# Editing a nanobody against a Eubacteriales sigma factor

The target was a sigma factor from Eubacteriales, possibly a single domain of it. Its site was a largely helical surface mixing hydrophobic and polar side chains.

Target sequence: MNREEEIRLVRKAVRGNPDAYGQLIRQYQEYLYRMAFLQMKNEQDALDLVGSVILKGYQNIKDLKNPEWFKTWICLHRRVPDPLCQNRVRRTVLRRVPHRRHRESLS

Starting nanobody: EVQLQASGGGLVQAGGSLRLSCAASRSDSPILLMGWYRQAPGKQRELVASIFAGDVIRYPDSVKGRFAISRDNAENTVYLQMNSLKPEDTAVYYCNTVTADGQDFWGQGTQVTVSS

Numbering is sequential along each chain, rather than following an antibody scheme. All structures and binding effects here were predicted by computation, not measured in a laboratory.

Initially, binder Leu32 in CDR1 lay against target Tyr58. In CDR2, Phe52 met target Tyr21, Gly22, Ile54 and Tyr58, while Val56 covered target Gly22 and Ile25. Ala100 in CDR3 made a backbone hydrogen bond to target Gln59, and the framework reached target Glu43, Gln44 and Leu47. Each variant was built on and compared with the baseline, the best design up to that point.

## 1. Val98Ser and Thr99Tyr

Binding after Val98Ser and Thr99Tyr was predicted to be weaker. Both CDR3 residues had only grazed target Leu55. In a shifted pose, Ser98 settled against that leucine, as did binder Leu32 and Leu33, while Tyr99 found no lasting partner. These added contacts did not explain the decline, and neither edit was kept.

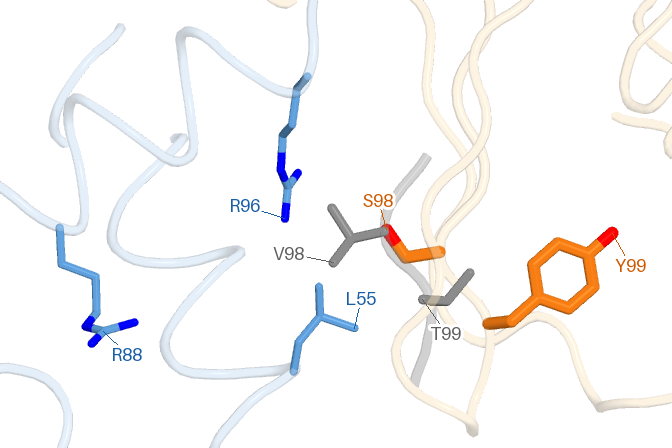
Val98Ser and Thr99Tyr with target Leu55, Arg88 and Arg96, showing old side chains in gray, new ones in orange and target residues in blue. Each close-up shows one of several predicted models, with close polar atoms joined by dashes; the text goes by what most predictions agree on, which may be fewer bonds.

## 2. Ala100His

The modelled interface after Ala100His was plausibly less stable. Histidine preserved the backbone hydrogen bond to target Gln59 and added packing against target Tyr58. The binder moved, however, bringing Leu32 and Val98 onto target Leu55 and separating framework Trp106 from target Val97. The ring may have been awkward to accommodate, so alanine stayed.

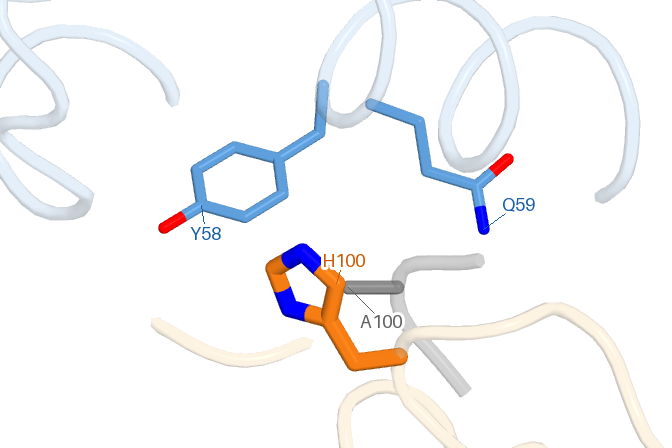
Ala100His with target Tyr58 and Gln59.

## 3. Asn96Asp

Bearing Asn96Asp, the binder was predicted to bind much less strongly. Neither residue at this CDR3 position touched the target consistently, and the shifted pose added packing between binder Val98 and target Leu55. The contacts left the loss unexplained, though the new charge might have disturbed the base of the loop. Asn96 was retained.

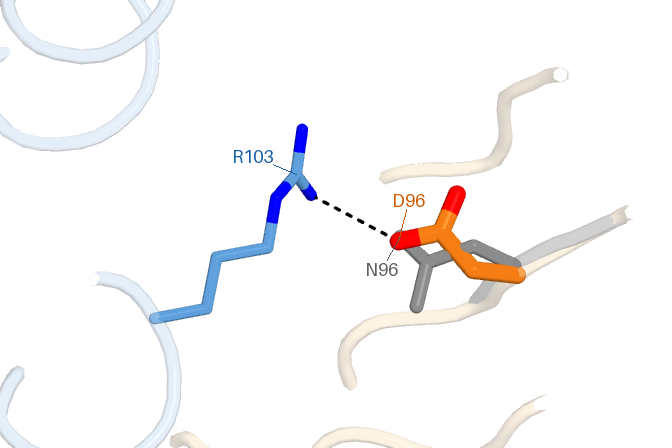
Asn96Asp with target Arg103, the unedited binder overlaid on the variant's pose.

## 4. Ala53Lys and Val56Tyr

The Ala53Lys and Val56Tyr variant probably bound worse, according to the prediction. In CDR2, Lys53 leaned on target Pro18, which alanine had only brushed. Tyr56 kept target Ile25, gave up Gly22 and reached Gln29, Val50 and Ile54. As the pose changed, binder Arg58 also formed a salt bridge with target Glu30. More contacts evidently did not ensure a better fit, and the pair was dropped.

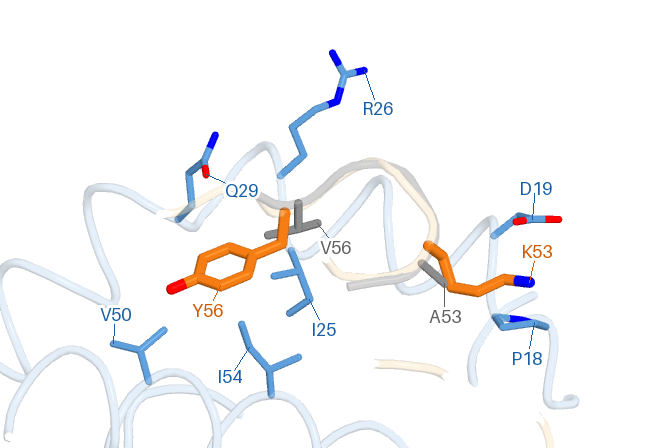
Ala53Lys and Val56Tyr with target Pro18, Ile25, Gln29, Val50 and Ile54.

## 5. Thr99Tyr and Ala100Leu

Predicted binding after Thr99Tyr and Ala100Leu was far weaker. Threonine had skimmed target Leu55, and the alanine backbone had bonded to target Gln59. The variant could not be placed reliably on the target, so its contacts were unknown. Two larger neighbours may have crowded CDR3, and both were discarded.

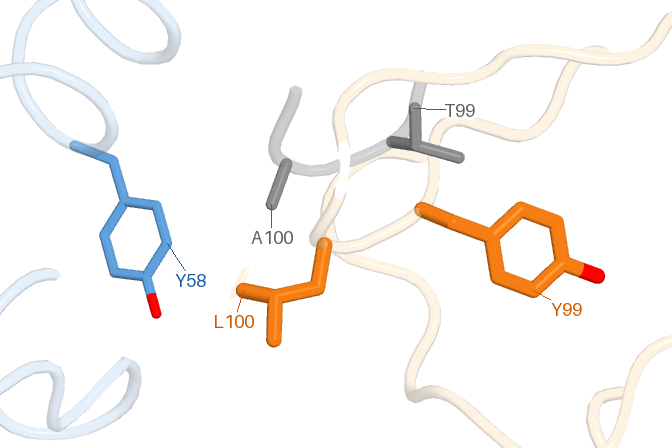
Thr99Tyr and Ala100Leu with target Tyr58.

## 6. Val98Glu and Gly102Val

The computed interface after Val98Glu and Gly102Val was plausibly far less stable. Both original residues had lightly touched target Leu55, with Gly102 also near target Gln59. No dependable arrangement emerged for the variant. A charge beside leucine or the loss of glycine's flexibility could have been responsible, and the baseline stood.

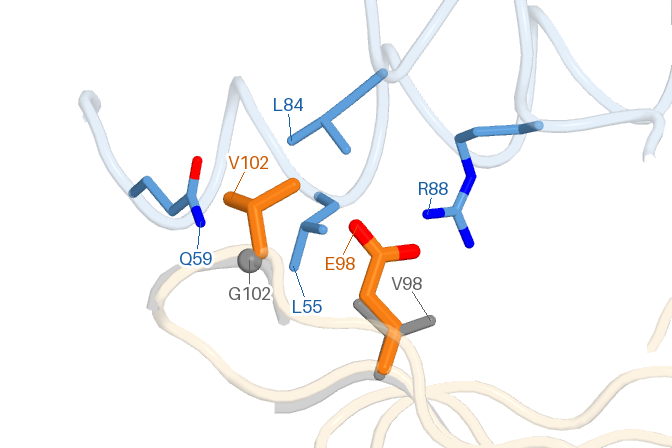
Val98Glu and Gly102Val overlaid on the baseline pose, with target Leu55, Gln59, Leu84 and Arg88.

## 7. Val56Ala

With Val56Ala, the binder was expected to hold the target less strongly. Alanine still reached target Ile25 but no longer covered Gly22. In the altered pose, binder Asp55 moved against that glycine, and Trp106 left target Val97. Valine, which was kept, seemed better sized to fill the shallow space that a glycine leaves on a helix.

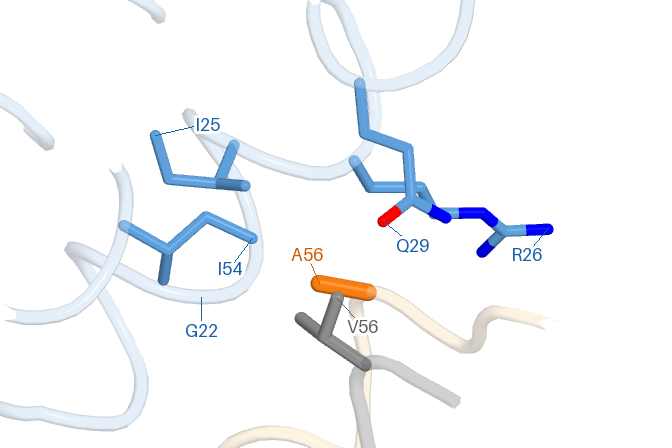
Val56Ala with target Gly22 and Ile25.

## 8. Leu33Ser

The Leu33Ser variant was predicted to bind better. This CDR1 leucine had made only glancing contact with target Gly51 and Leu55, and serine made none that persisted. The binder repositioned, with Leu32 gaining target Pro18 and Phe52 leaving target Tyr58. Removing poorly used bulk may have let the loops seat more comfortably. Leu33Ser entered the baseline.

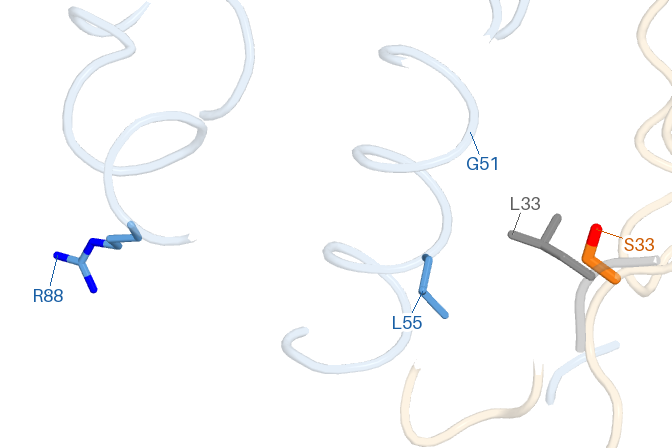
Leu33Ser with target Gly51, Leu55 and Arg88.

## 9. Gly54Asn and Ile57Thr

Binding after Gly54Asn and Ile57Thr was computed to be much weaker. In the baseline, these CDR2 residues had made backbone hydrogen bonds to target Asp19 and Gln29, respectively. The variant had no trustworthy pose. Glycine permits backbone shapes that other residues resist, so its loss was a possible cause, but the edits were not separated. Neither was adopted here.

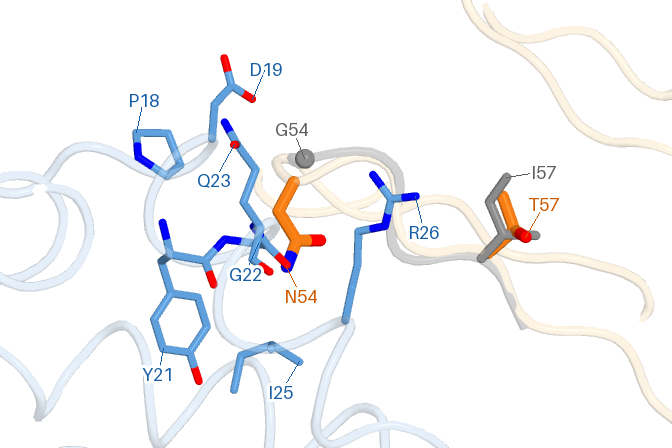
Gly54Asn and Ile57Thr overlaid on the baseline pose, with target Asp19, Gly22, Ile25 and Arg26.

## 10. Asp101Asn and Gly102Val

After Asp101Asn and Gly102Val, the predicted interface was plausibly much less stable. Both CDR3 residues had brushed target Gln59, and the glycine also target Leu55. Again, placement of the variant was uncertain. Both variants containing Gly102Val had fared very poorly, suggesting a need for glycine in the loop, although that edit was never tested alone. The pair was set aside.

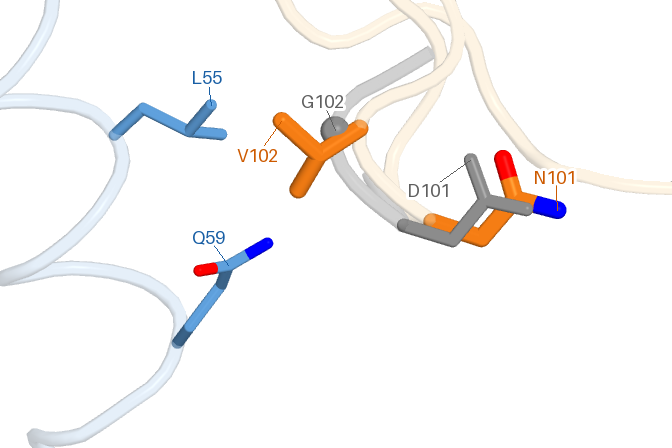
Asp101Asn and Gly102Val overlaid on the baseline pose, with target Leu55 and Gln59.

## 11. Ile57His

Carrying Ile57His, the binder was modelled as binding far less strongly. The backbone hydrogen bond to target Gln29 survived, but the pose moved and binder Leu32 lost target Pro18. That change hardly accounted for so large a drop. CDR2 may have preferred a beta-branched side chain here, and histidine was not kept.

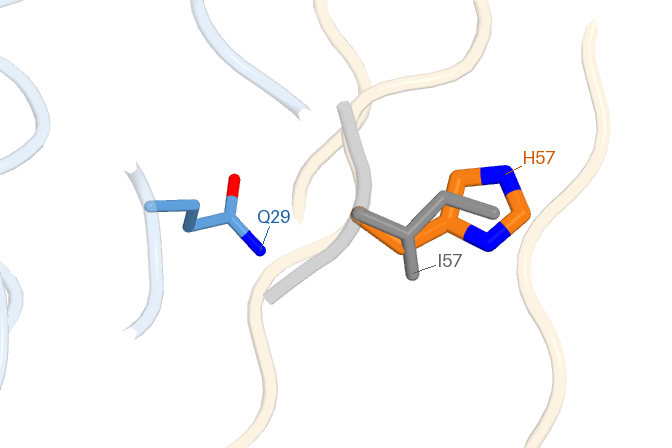
Ile57His with target Gln29.

## 12. Ala53Pro and Ile57Thr

The Ala53Pro and Ile57Thr variant probably bound better, as modelled. Alanine had rested on target Pro18, whereas the new proline lay against target Leu55 and Tyr58. Thr57 lost the backbone bond to target Gln29 and scarcely touched it.

The surrounding loops moved too. Binder Leu32 exchanged target Pro18 for Leu55 and Gln59, and Ser33 reached target Leu55. Binder Phe52 left target Tyr21, and Gly54 lost its bond to target Asp19. Concentrating packing around target Leu55 may have outweighed these losses, although neither edit was isolated. Both joined the baseline.

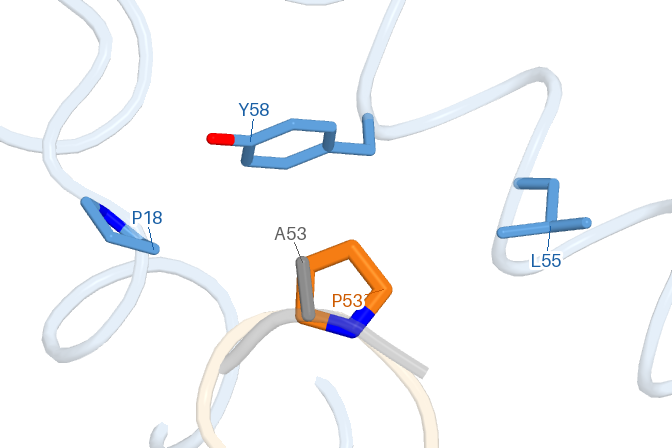
Ala53Pro with target Pro18, Leu55 and Tyr58, the unedited binder overlaid on the variant's pose.

## 13. Arg58Leu and Asp104Thr

Binding after Arg58Leu and Asp104Thr was predicted to be stronger. The CDR2 arginine had hydrogen-bonded to target Gln29 and rested on target Tyr33 and Leu47. Leucine instead packed against target Gln29, Val50 and Ile54, a mostly nonpolar patch that probably suited it. In CDR3, Thr104 lost the aspartate's faint contact with target Thr92.

With the accompanying shift, binder Thr57 regained the backbone bond to target Gln29, while Pro53 left target Leu55, and binder Asp55 and Val56 released target Arg26. Both edits were carried forward, their separate contributions unresolved.

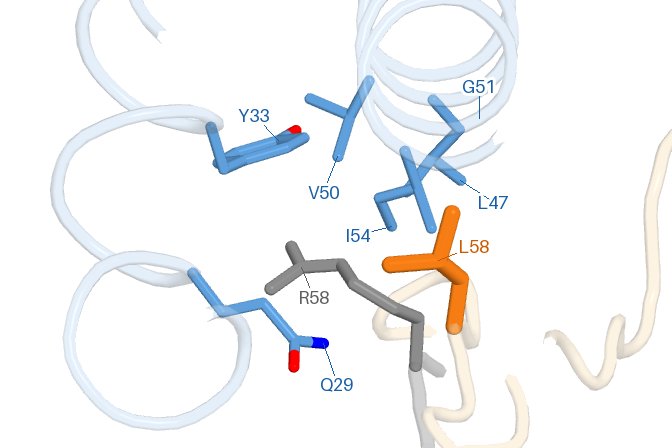
Arg58Leu with target Gln29, Tyr33, Leu47, Val50 and Ile54.

## 14. Phe52Val and Gly54Asn

The modelled interface after Phe52Val and Gly54Asn was plausibly far less stable. Phenylalanine had spanned target Gly51, Ile54 and Leu55, but valine reached only Ile54. Asn54 kept glycine's backbone bond to target Arg26, packed on target Pro18 and Gly22, and hydrogen-bonded to the Pro18 backbone. Binder Ser33, Val56 and Leu58 all lost packing as the pose changed. Losing the central ring, the glycine or both may have loosened the fit, so the baseline remained.

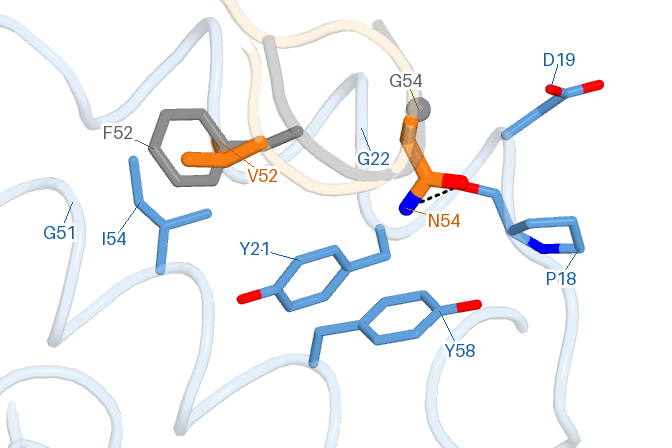
Phe52Val and Gly54Asn with target Pro18, Gly22, Gly51 and Ile54.

## 15. Tyr59Trp and Val98Thr

Bearing Tyr59Trp and Val98Thr, the binder had about the same predicted binding strength. Despite a shift in pose, Trp59 in CDR2 merely grazed target Leu47, as tyrosine had. Thr98 preserved valine's packing on target Leu55, presumably because the two are similar in shape. Neither edit was taken up.

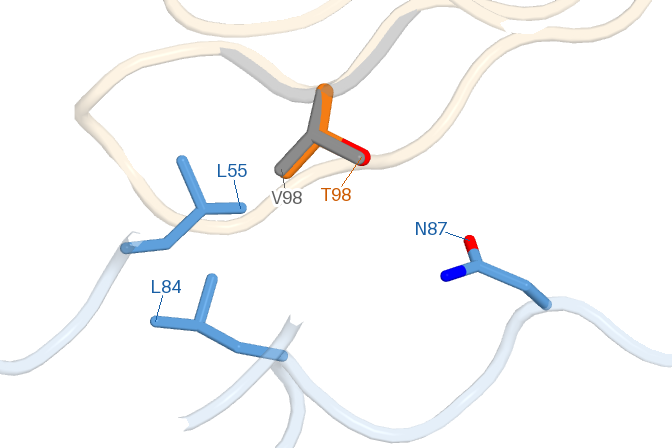
Val98Thr with target Leu55, Leu84 and Asn87, the unedited binder overlaid on the variant's pose.

## 16. Gly54Glu and Ala100Asn

The Gly54Glu and Ala100Asn variant was expected to bind worse. Both positions kept their backbone bonds, to target Arg26 and Gln59 respectively, and Asn100 added another hydrogen bond to that glutamine. Glu54 packed against target Pro18, Asp19 and Gly22, placing its negative charge near the aspartate's. The pose shifted, and binder Val56 lost target Gly22. Repulsion and crowding may have offset the gains, and the pair was dropped.

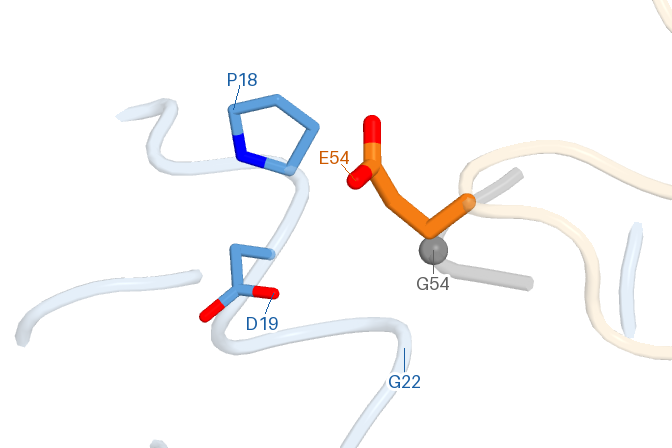
Gly54Glu with target Pro18, Asp19 and Gly22.

## 17. Gln103Glu and Thr104Gln

Computed binding after Gln103Glu and Thr104Gln was essentially unchanged. Neither original CDR3 residue had a stable target partner. After a shift in pose, Glu103 still had none, while Gln104 touched target Gln86. This peripheral contact appeared to add little, and the baseline was retained.

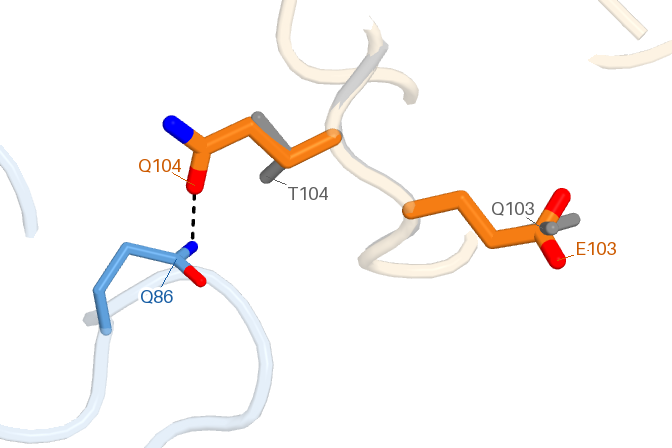
Gln103Glu and Thr104Gln with target Gln86, the unedited binder overlaid on the variant's pose.

## 18. Leu58Val

The predicted interface after Leu58Val was plausibly as stable as before. Valine gave up leucine's contacts with target Gln29, Val50 and Ile54 and packed on target Leu47 instead, while binder Pro53 regained target Leu55. The position apparently accepted either aliphatic residue, and leucine stayed.

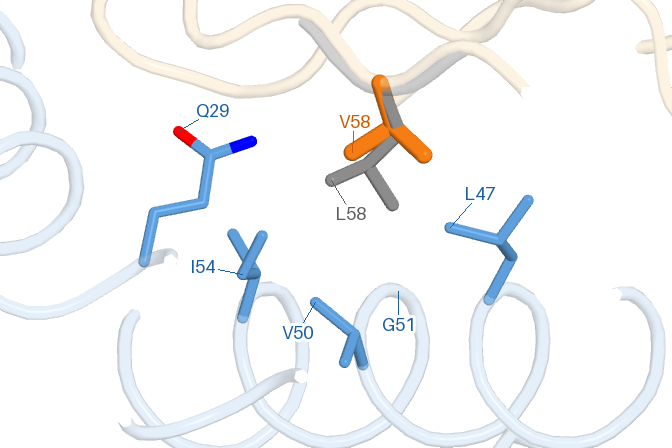
Leu58Val with target Gln29, Leu47, Val50 and Ile54.

## The resulting design

The best design combined Leu33Ser, Ala53Pro, Ile57Thr, Arg58Leu and Asp104Thr. It was predicted to bind far better than the starting nanobody, with a confidently modelled interface.

Final sequence: EVQLQASGGGLVQAGGSLRLSCAASRSDSPILSMGWYRQAPGKQRELVASIFPGDVTLYPDSVKGRFAISRDNAENTVYLQMNSLKPEDTAVYYCNTVTADGQTFWGQGTQVTVSS

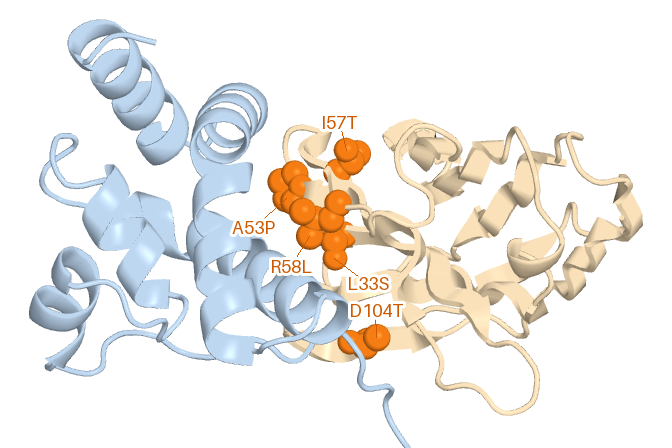
The final complex, with the target in pale blue, the binder in pale orange and side chains that differ from the start as orange spheres.

## What the target wanted from a binder

The predictions favored nonpolar packing along the target helix from Leu47 to Tyr58. Binder Leu32, Phe52, Pro53, Leu58 and Val98 supplied much of it, with a large ring at 52, leucine or valine at 58, and valine or threonine at 98. They also favored small serine at binder position 33, and valine at 56 to cover target Gly22 and Ile25.

Around this core, binder Gly54, Thr57 and Ala100 made backbone hydrogen bonds to target Arg26, Gln29 and Gln59. The unedited framework added packing through Glu46, Leu47, Pro60 and Trp106, and backbone bonds to target Glu43 and Gln44.

The predictions disfavored histidine at binder positions 57 and 100, alanine at 56 and aspartate at 96. Paired edits also suggested keeping binder Gly54 and Gly102, avoiding tyrosine at 56 and 99, and keeping negative charge away from target Asp19. Overall, the models favored compact, well-seated loops over larger side chains that merely touched more of the target.